The target was a phosphohydrolase from the Terrabacteria group, possibly a single domain of it: MLKKALMIATAAHAGQKDKAGAPYIGHVLRVVDNVRDGDAKIVAALHDVVEDCSEWDFNRLAAEGFNGAVIDAVKAITKLPDDDYHTYLARVKSNDLARVVKLADLTDNMLPDRIPNPGPKDLRRLEKYAHAKVFLEH

The starting design was a 64-residue minibinder: SRLERMFERDLRYLRRIVEEIARDNPDGEFTPEEIKELGEAVMEVLVKGYGEALEELEEEERRQ

Folding the sequences together gives this model.
Amino acid sequence: MLKKALMIATAAHAGQKDKAGAPYIGHVLRVVDNVRDGDAKIVAALHDVVEDCSEWDFNRLAAEGFNGAVIDAVKAITKLPDDDYHTYLARVKSNDLARVVKLADLTDNMLPDRIPNPGPKDLRRLEKYAHAKVFLEH
Amino acid sequence: SRLERMFERDLRYLRRIVEEIARDNPDGEFTPEEIKELGEAVMEVLVKGYGEALEELEEEERRQ
Repeated sequence: MLKKALMIATAAHAGQKDKAGAPYIGHVLRVVDNVRDGDAKIVAALHDVVEDCSEWDFNRLAAEGFNGAVIDAVKAITKLPDDDYHTYLARVKSNDLARVVKLADLTDNMLPDRIPNPGPKDLRRLEKYAHAKVFLEH
Repeated sequence: SRLERMFERDLRYLRRIVEEIARDNPDGEFTPEEIKELGEAVMEVLVKGYGEALEELEEEERRQ
């Protein structure tokens, strides 16, 4: 299932760039490699597919054959348009797979290479990430 | 350059992930060709994306 998840993510994120101008799939690979469990790696591969790619939804992912634990974790980690951020983080924290993947996600988002010339908005975002990471590590 | 270091780093992550998939394939879920296909698909996106980013940076530097 990990190969299928990575094929989906590679196609879905093709042409997408991160804030530093690098291909987004690189972020996905680094998050996948920084979690140990097989299901956590699958969730890591898919963690932004529904959020960033309008051609994908949770029903389509379930139709690909990902198990219920994976689908539930992807649902938990996907921020919805109306989510209050603290409510979102509490949902992530309540799901062990989502929590582990979000911690790896936040770690990668905070790397200096992701924000090569940080301005005031970037520094505020890094502070938000650091607070989120502490909250999830509890 | 920073972008070249990032590309080389992402290639190392790709290699580790592909090798792990090959190792954790005891049931024969994937053929060697299917695993190679994944590696090639990801590589194509990485090469194109980093190539474009490097070209844009080099053009900006030449204008200065």

The site was a mostly helical surface, which the binder covered with two helices joined by a loop. Target residues L6, M7, T10, A14, I25, L29 and V32 formed a largely nonpolar center, bordered by the charged K3, K17, R30, D33, K41 and D113. The binder's first helix ran past target D113, R30, D33 and K41, its loop lay by the target's N-terminus, and its second helix crossed target M7, T10 and I25. All structures and outcomes described here were computed, and none was confirmed by experiment.

## Variant 1: R2H+R9E+L46S

In the starting binder, R2 rested against target P116, R9 lay beside target R30 and formed a salt bridge with target D113, and L46 covered target I25. With all three replaced, the design ranked far lower.

Neither H2 nor E9 held a steady contact, and S46 met target P23 instead. The binder shifted, losing among other contacts the salt bridge from its D10 to target R30. Removing both a charge pair and a nonpolar contact probably loosened the two helices, though no edit could be blamed alone.

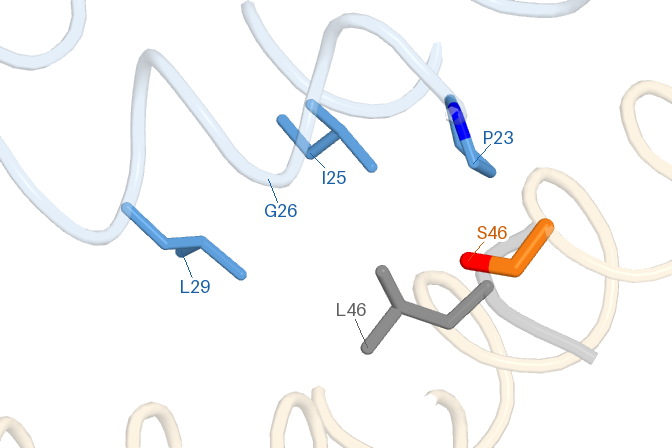
L46S is shown with the old side chain in gray, the new one in orange, and target P23, I25, G26 and L29 in blue. In every panel, a dashed line is a polar contact in that particular model; some don't hold up in repeat predictions, and the text doesn't count them.

## Variant 2: L38V+V45I

Both edits lay in the binder's second helix, where L38 touched target K3, L6 and M7, and V45 touched target T10, A14 and I25. The calculation disfavored the pair relative to the starting design.

V38 kept the same partners, while I45 lost target I25 despite being larger, and binder V42 picked up target L6. Shortening one side chain and lengthening another may have made the helix fit less evenly.

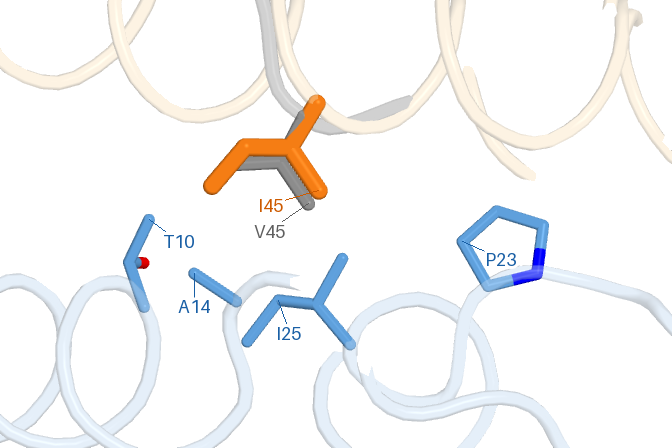
V45I is shown with target T10, A14, P23 and I25.

## Variant 3: M6R+R9E

Binder M6 and R9 both engaged target D113, the first through packing and the second through a salt bridge. Predicted affinity decreased, so the starting design remained the best design so far.

R6 paired with target D18 and hydrogen-bonded to the backbone of target D113, and binder R5 took over the salt bridge to that aspartate. However, R6 also came near target R30 and R114, and E9 sat near target D113. These like-charge encounters may have outweighed the new bonds.

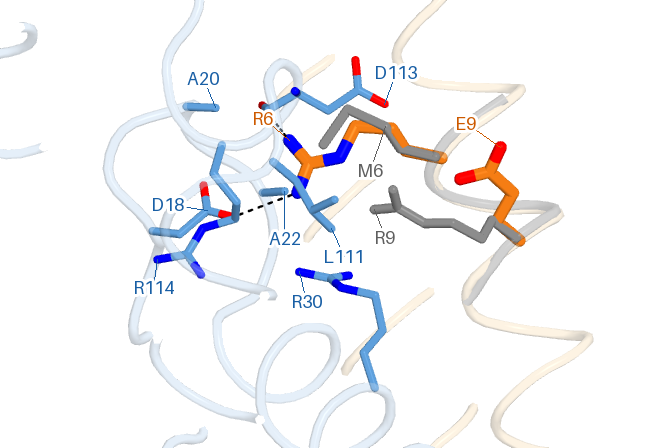
M6R+R9E is shown with nearby target residues, including D18, R30, D113 and R114.

## Variant 4: Y13H+V45Q

Y13, in the binder's first helix, lay across target R30 and D33, while V45 sat against target T10, A14 and I25. This variant ranked higher and became the best design so far.

H13 kept both neighbors and added a hydrogen bond to target D33. Q45 still touched target T10 and A14 and hydrogen-bonded to the T10 backbone, which a valine side chain cannot do. Binder R16 also settled against target D33, while binder A41 left target M7. Adding hydrogen bonds while keeping most of the packing was the likely benefit, but the two edits were not tested separately.

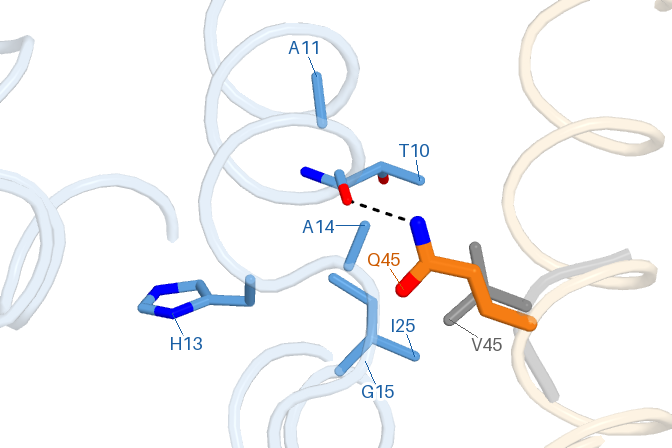
V45Q is shown with surrounding target residues, including T10, A14 and I25.

## Variant 5: R2W+E34L+L38F

Before these edits, binder R2 touched target P116, E34 grazed target K3, and L38 nestled among target K3, L6 and M7. The calculation strongly disfavored the combination.

W2 only brushed target A20. L34 leaned on target K3, and F38 lost that lysine while keeping target L6 and M7. A rigid ring may have suited this spot less well than leucine, and losing the arginine may have added to the cost, but the modest contact changes did not fully explain so large a drop.

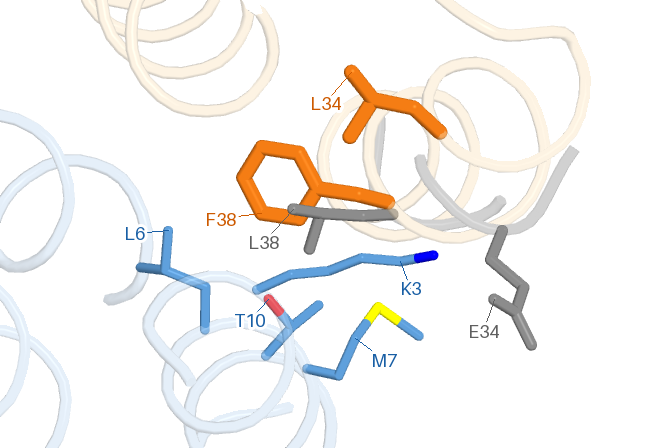
E34L+L38F is shown with target K3, L6, M7 and T10.

## Variant 6: M6N+F30Y+E56A

Binder M6 lay against target D113, the loop residue F30 lay against target K3, and E56 had no regular partner. Predicted affinity increased over variant 4, and all three edits were carried forward.

N6 hydrogen-bonded to target D113, although binder R9 lost its salt bridge there. Y30 stayed on target K3 and added a hydrogen bond to the backbone of target M1. As in variant 4, the gain plausibly came from polar groups that bonded while preserving an existing contact, though each edit's share was unknown.

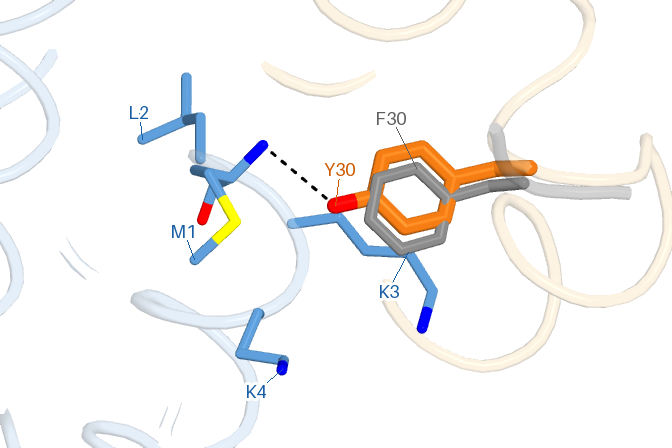
F30Y is shown with target M1, L2, K3 and K4.

## Variant 7: R2Y+L14Y+A41M

In the best design so far, binder R2 touched target D113, L14 touched target L29, and A41 was again in contact with target M7. The edited design ranked lower.

Both tyrosines kept the old partners, and M41 reached target M7, T10 and A11, but binder V42 lost target L29. The added bulk may have propped the helices away from the nonpolar center.

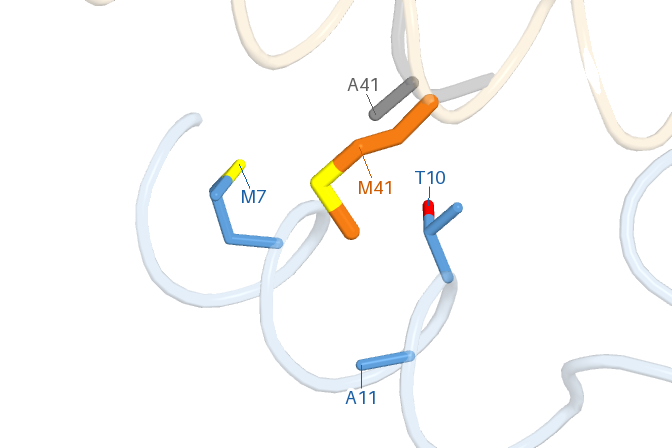
A41M is shown with target M7, T10 and A11.

## Variant 8: R2A+E20M+E34K

Binder R2 contacted target D113, E20 formed a salt bridge with target K41, and E34 just reached target K3. Changing them together decreased predicted affinity.

A2 lost contact, M20 touched target K41 without a charge pair, and K34 lay against target K3. Salt bridges appeared from binder R9 to target D113 and from binder E37 to target K3, but binder N6 lost its hydrogen bond and binder I21 left target K3. Disturbances around target D113 and K3 were possible causes.

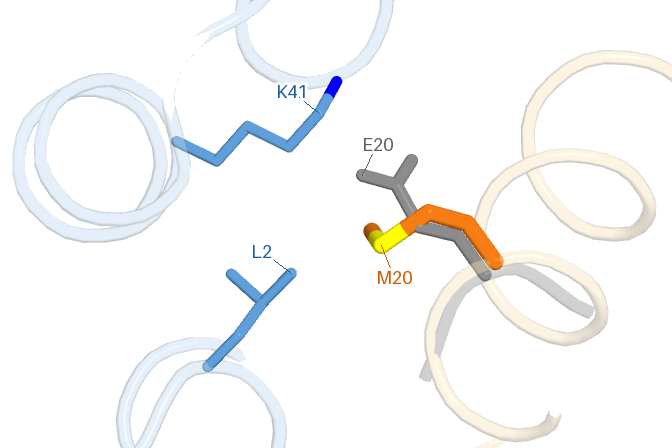
E20M is shown with target L2 and K41.

## Variant 9: E20V+L57A

Binder E20 was paired with target K41, whereas L57, late in the second helix, had no lasting contact. The ranking was essentially unchanged, and variant 6 stayed the best design so far.

V20 made only a glancing contact with target K41, and A57 stayed off the interface. The salt bridge seemed dispensable, perhaps because water competes well for charges at an interface's edge.

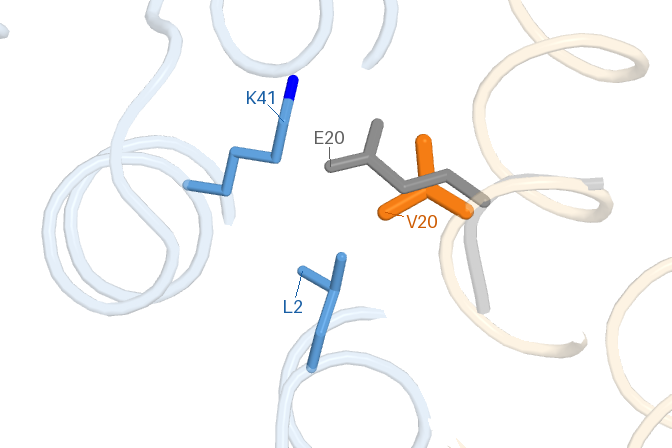
E20V is shown with target L2 and K41.

## Variant 10: E20V+M43E+V47R

Binder E20, the partner of target K41, was replaced again, now alongside M43 and V47, two second-helix residues without steady target contacts. The calculation favored this variant, making it the best design so far.

V20 rested against target K41, and binder Q45 gained target I25. Neither E43 nor R47 engaged the target, so the contacts offered little explanation. Since E20V had brought no gain in variant 9, the other edits may have helped indirectly: opposite charges four residues apart can stabilize a helix.

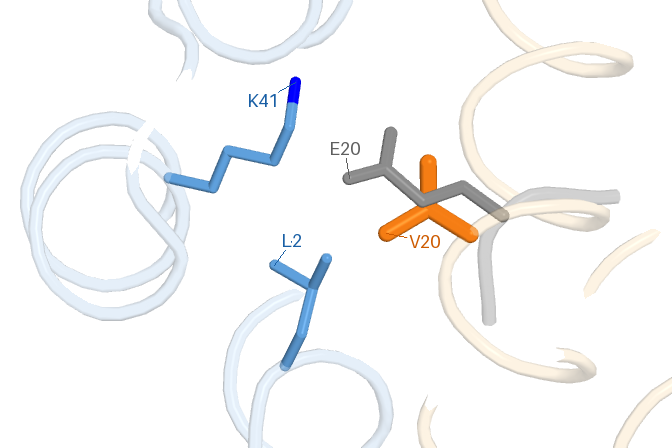
E20V is shown beside target L2 and K41.

## Variant 11: V18I+E40D

Neither V18 in the binder's first helix nor E40 in its second touched the target consistently. The variant ranked about level with variant 10 and was not kept.

The new residues also stayed clear of the target, which probably explained the tolerance. Binder V42 gained target L6 without evident benefit.

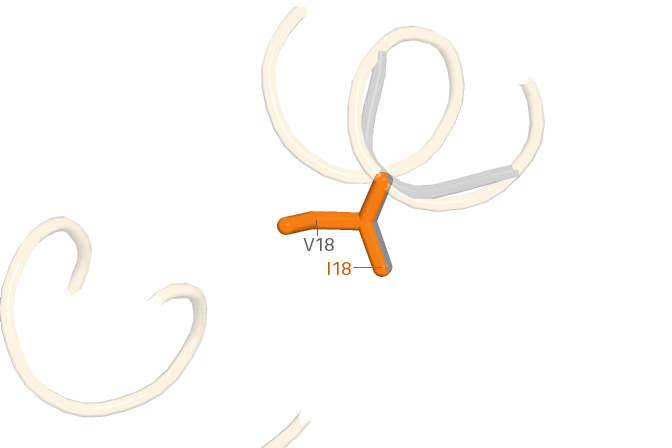
V18I is shown, with no target residue close enough to draw.

## Variant 12: F7L+E37D

These edits shrank binder F7 and E37, one in each helix and both without a stable target partner. Predicted affinity held about steady, and neither edit was retained.

L7 and D37 found no partners either. Preserving nonpolar character at one position and negative charge at the other was apparently enough.

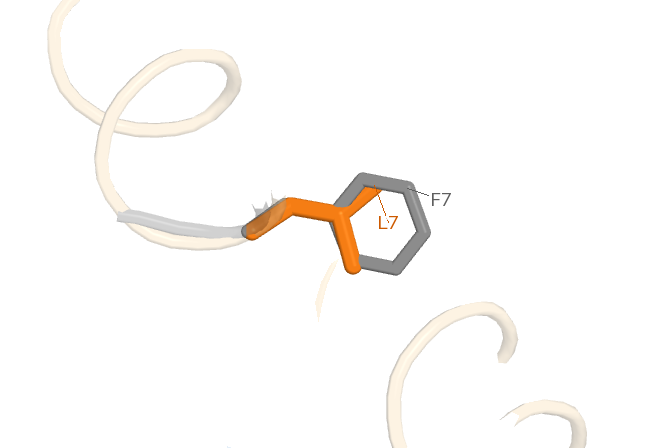
F7L is shown, with no target residue in drawing range.

## Variant 13: K36Q+E61A

Binder K36 and E61 sat near opposite ends of the second helix, outside the interface. The calculation had no clear preference, leaving variant 10 in place.

Q36 and A61 made no steady contacts, suggesting that the two lost charges mattered little to recognition.

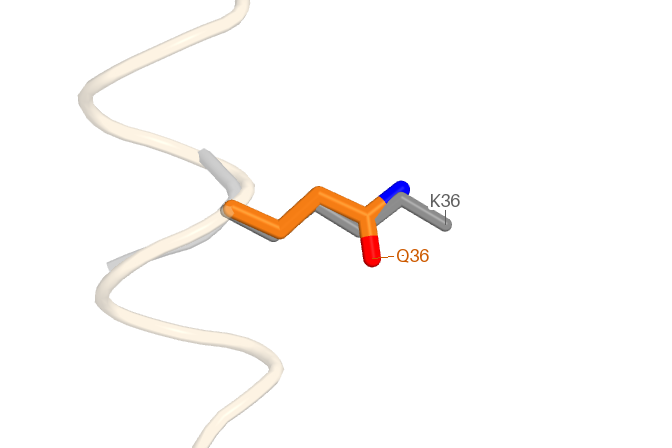
K36Q is shown, with no target residue near enough to appear.

## Variant 14: D10P+E34N+Q45I

Binder D10 formed a salt bridge with target R30, and E34 skimmed target K3. Q45 hydrogen-bonded to the backbone of target T10 and touched target T10, A14 and I25. This variant ranked far lower.

The binder could not be placed reliably, so no new contacts could be read. Proline lacks the backbone NH that a helix needs and may have distorted the first helix as well as removing its charge pair with target R30. Isoleucine could not supply glutamine's side-chain hydrogen bond. Either change could have contributed.

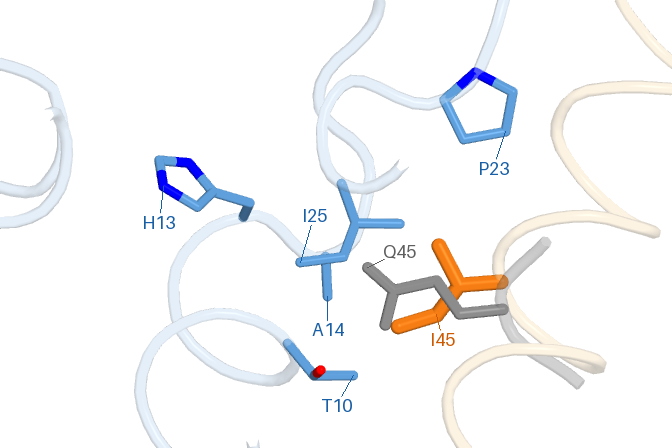
Q45I is shown with target T10, H13, A14, P23 and I25.

## Variant 15: E29V+K36Q+E44A

E29, in the binder's loop, lightly touched target M1, while K36 and E44 had no regular partners. Predicted affinity was about the same as for variant 10, and the edits were dropped.

None of the new residues held a target contact, so the faint touch on target M1 had probably contributed little.

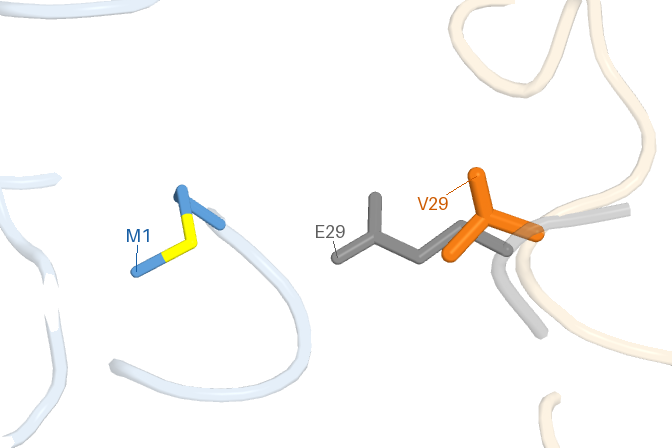
E29V is shown with target M1.

## Variant 16: F7L+E59A

Binder F7 and the near-terminal E59 both lay off the interface. The ranking hardly moved, and the best design so far stood.

L7 and A59 stayed out of contact. Together with variant 12, this suggested that binder position 7 did not need an aromatic ring.

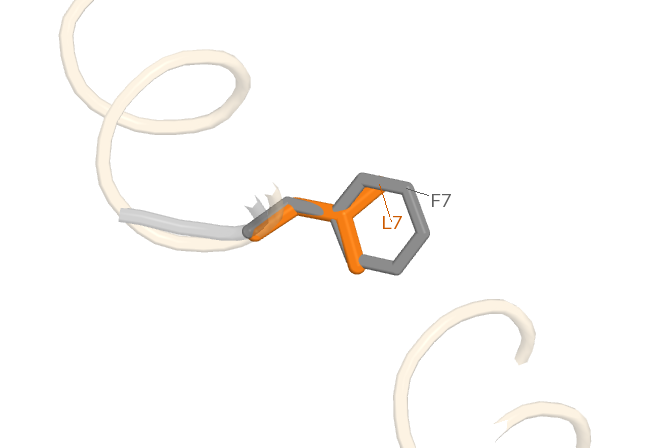
F7L is shown without target residues, as none was close enough.

## Variant 17: K36Q+L57A

K36 and L57, in the binder's second helix, made no persistent target contacts. The calculation neither favored nor disfavored replacing them, and the edits were not adopted.

Q36 and A57 likewise had no partners, consistent with the neutral results of the earlier variants carrying them.

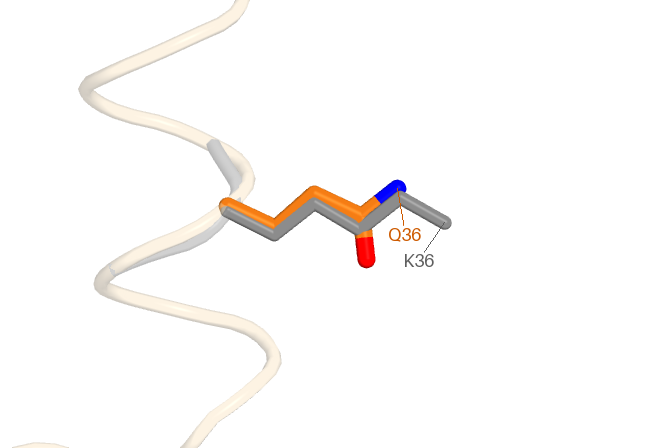
K36Q is shown, with no target residue near enough to draw.

## The final design and what the target favored

Variant 10 was the best overall. It carried M6N+Y13H+E20V+F30Y+M43E+V45Q+V47R+E56A, ranked far higher than the starting design, and had a confidently predicted interface.

Its sequence was: SRLERNFERDLRHLRRIVEVIARDNPDGEYTPEEIKELGEAVEEQLRKGYGEALEALEEEERRQ

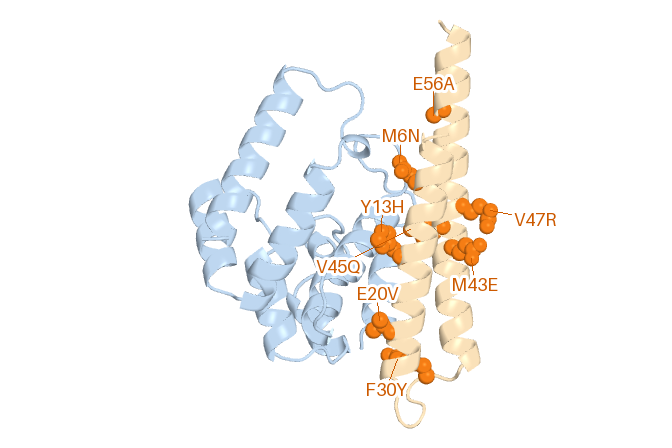
The final complex is shown with the target in pale blue, the binder in pale orange, and side chains that differ from the start as orange spheres.

The predictions favored a center of medium-sized aliphatic side chains. Binder L14, I17, V42 and L46 surrounded target L29, with L46 also covering target I25, while binder I21 and L38 held the target's N-terminal helix. Aromatic rings lay at the edges, with binder Y30 on target K3 and Y50 on target A22 and P23. The hydrogen bond from Y30 to target M1 was not seen in the final model.

Around that center, the calculation favored polar side chains with specific partners: asparagine at binder position 6 for target D113, histidine at 13 for target D33, and glutamine at 45 for the backbone of target T10. Salt bridges joined binder R2, D10, R16 and E52 to target D113, R30, D33 and K17, respectively, though the last two were never probed by an edit. Binder position 20 needed no charge, and most edits outside the interface made little difference.

The changes to avoid were all seen in combinations. On that evidence, the predictions disfavored replacing binder R2 or placing glutamate at 9, proline at 10, bulky residues at 14 and 41, valine or phenylalanine at 38, isoleucine at 45, or serine at 46.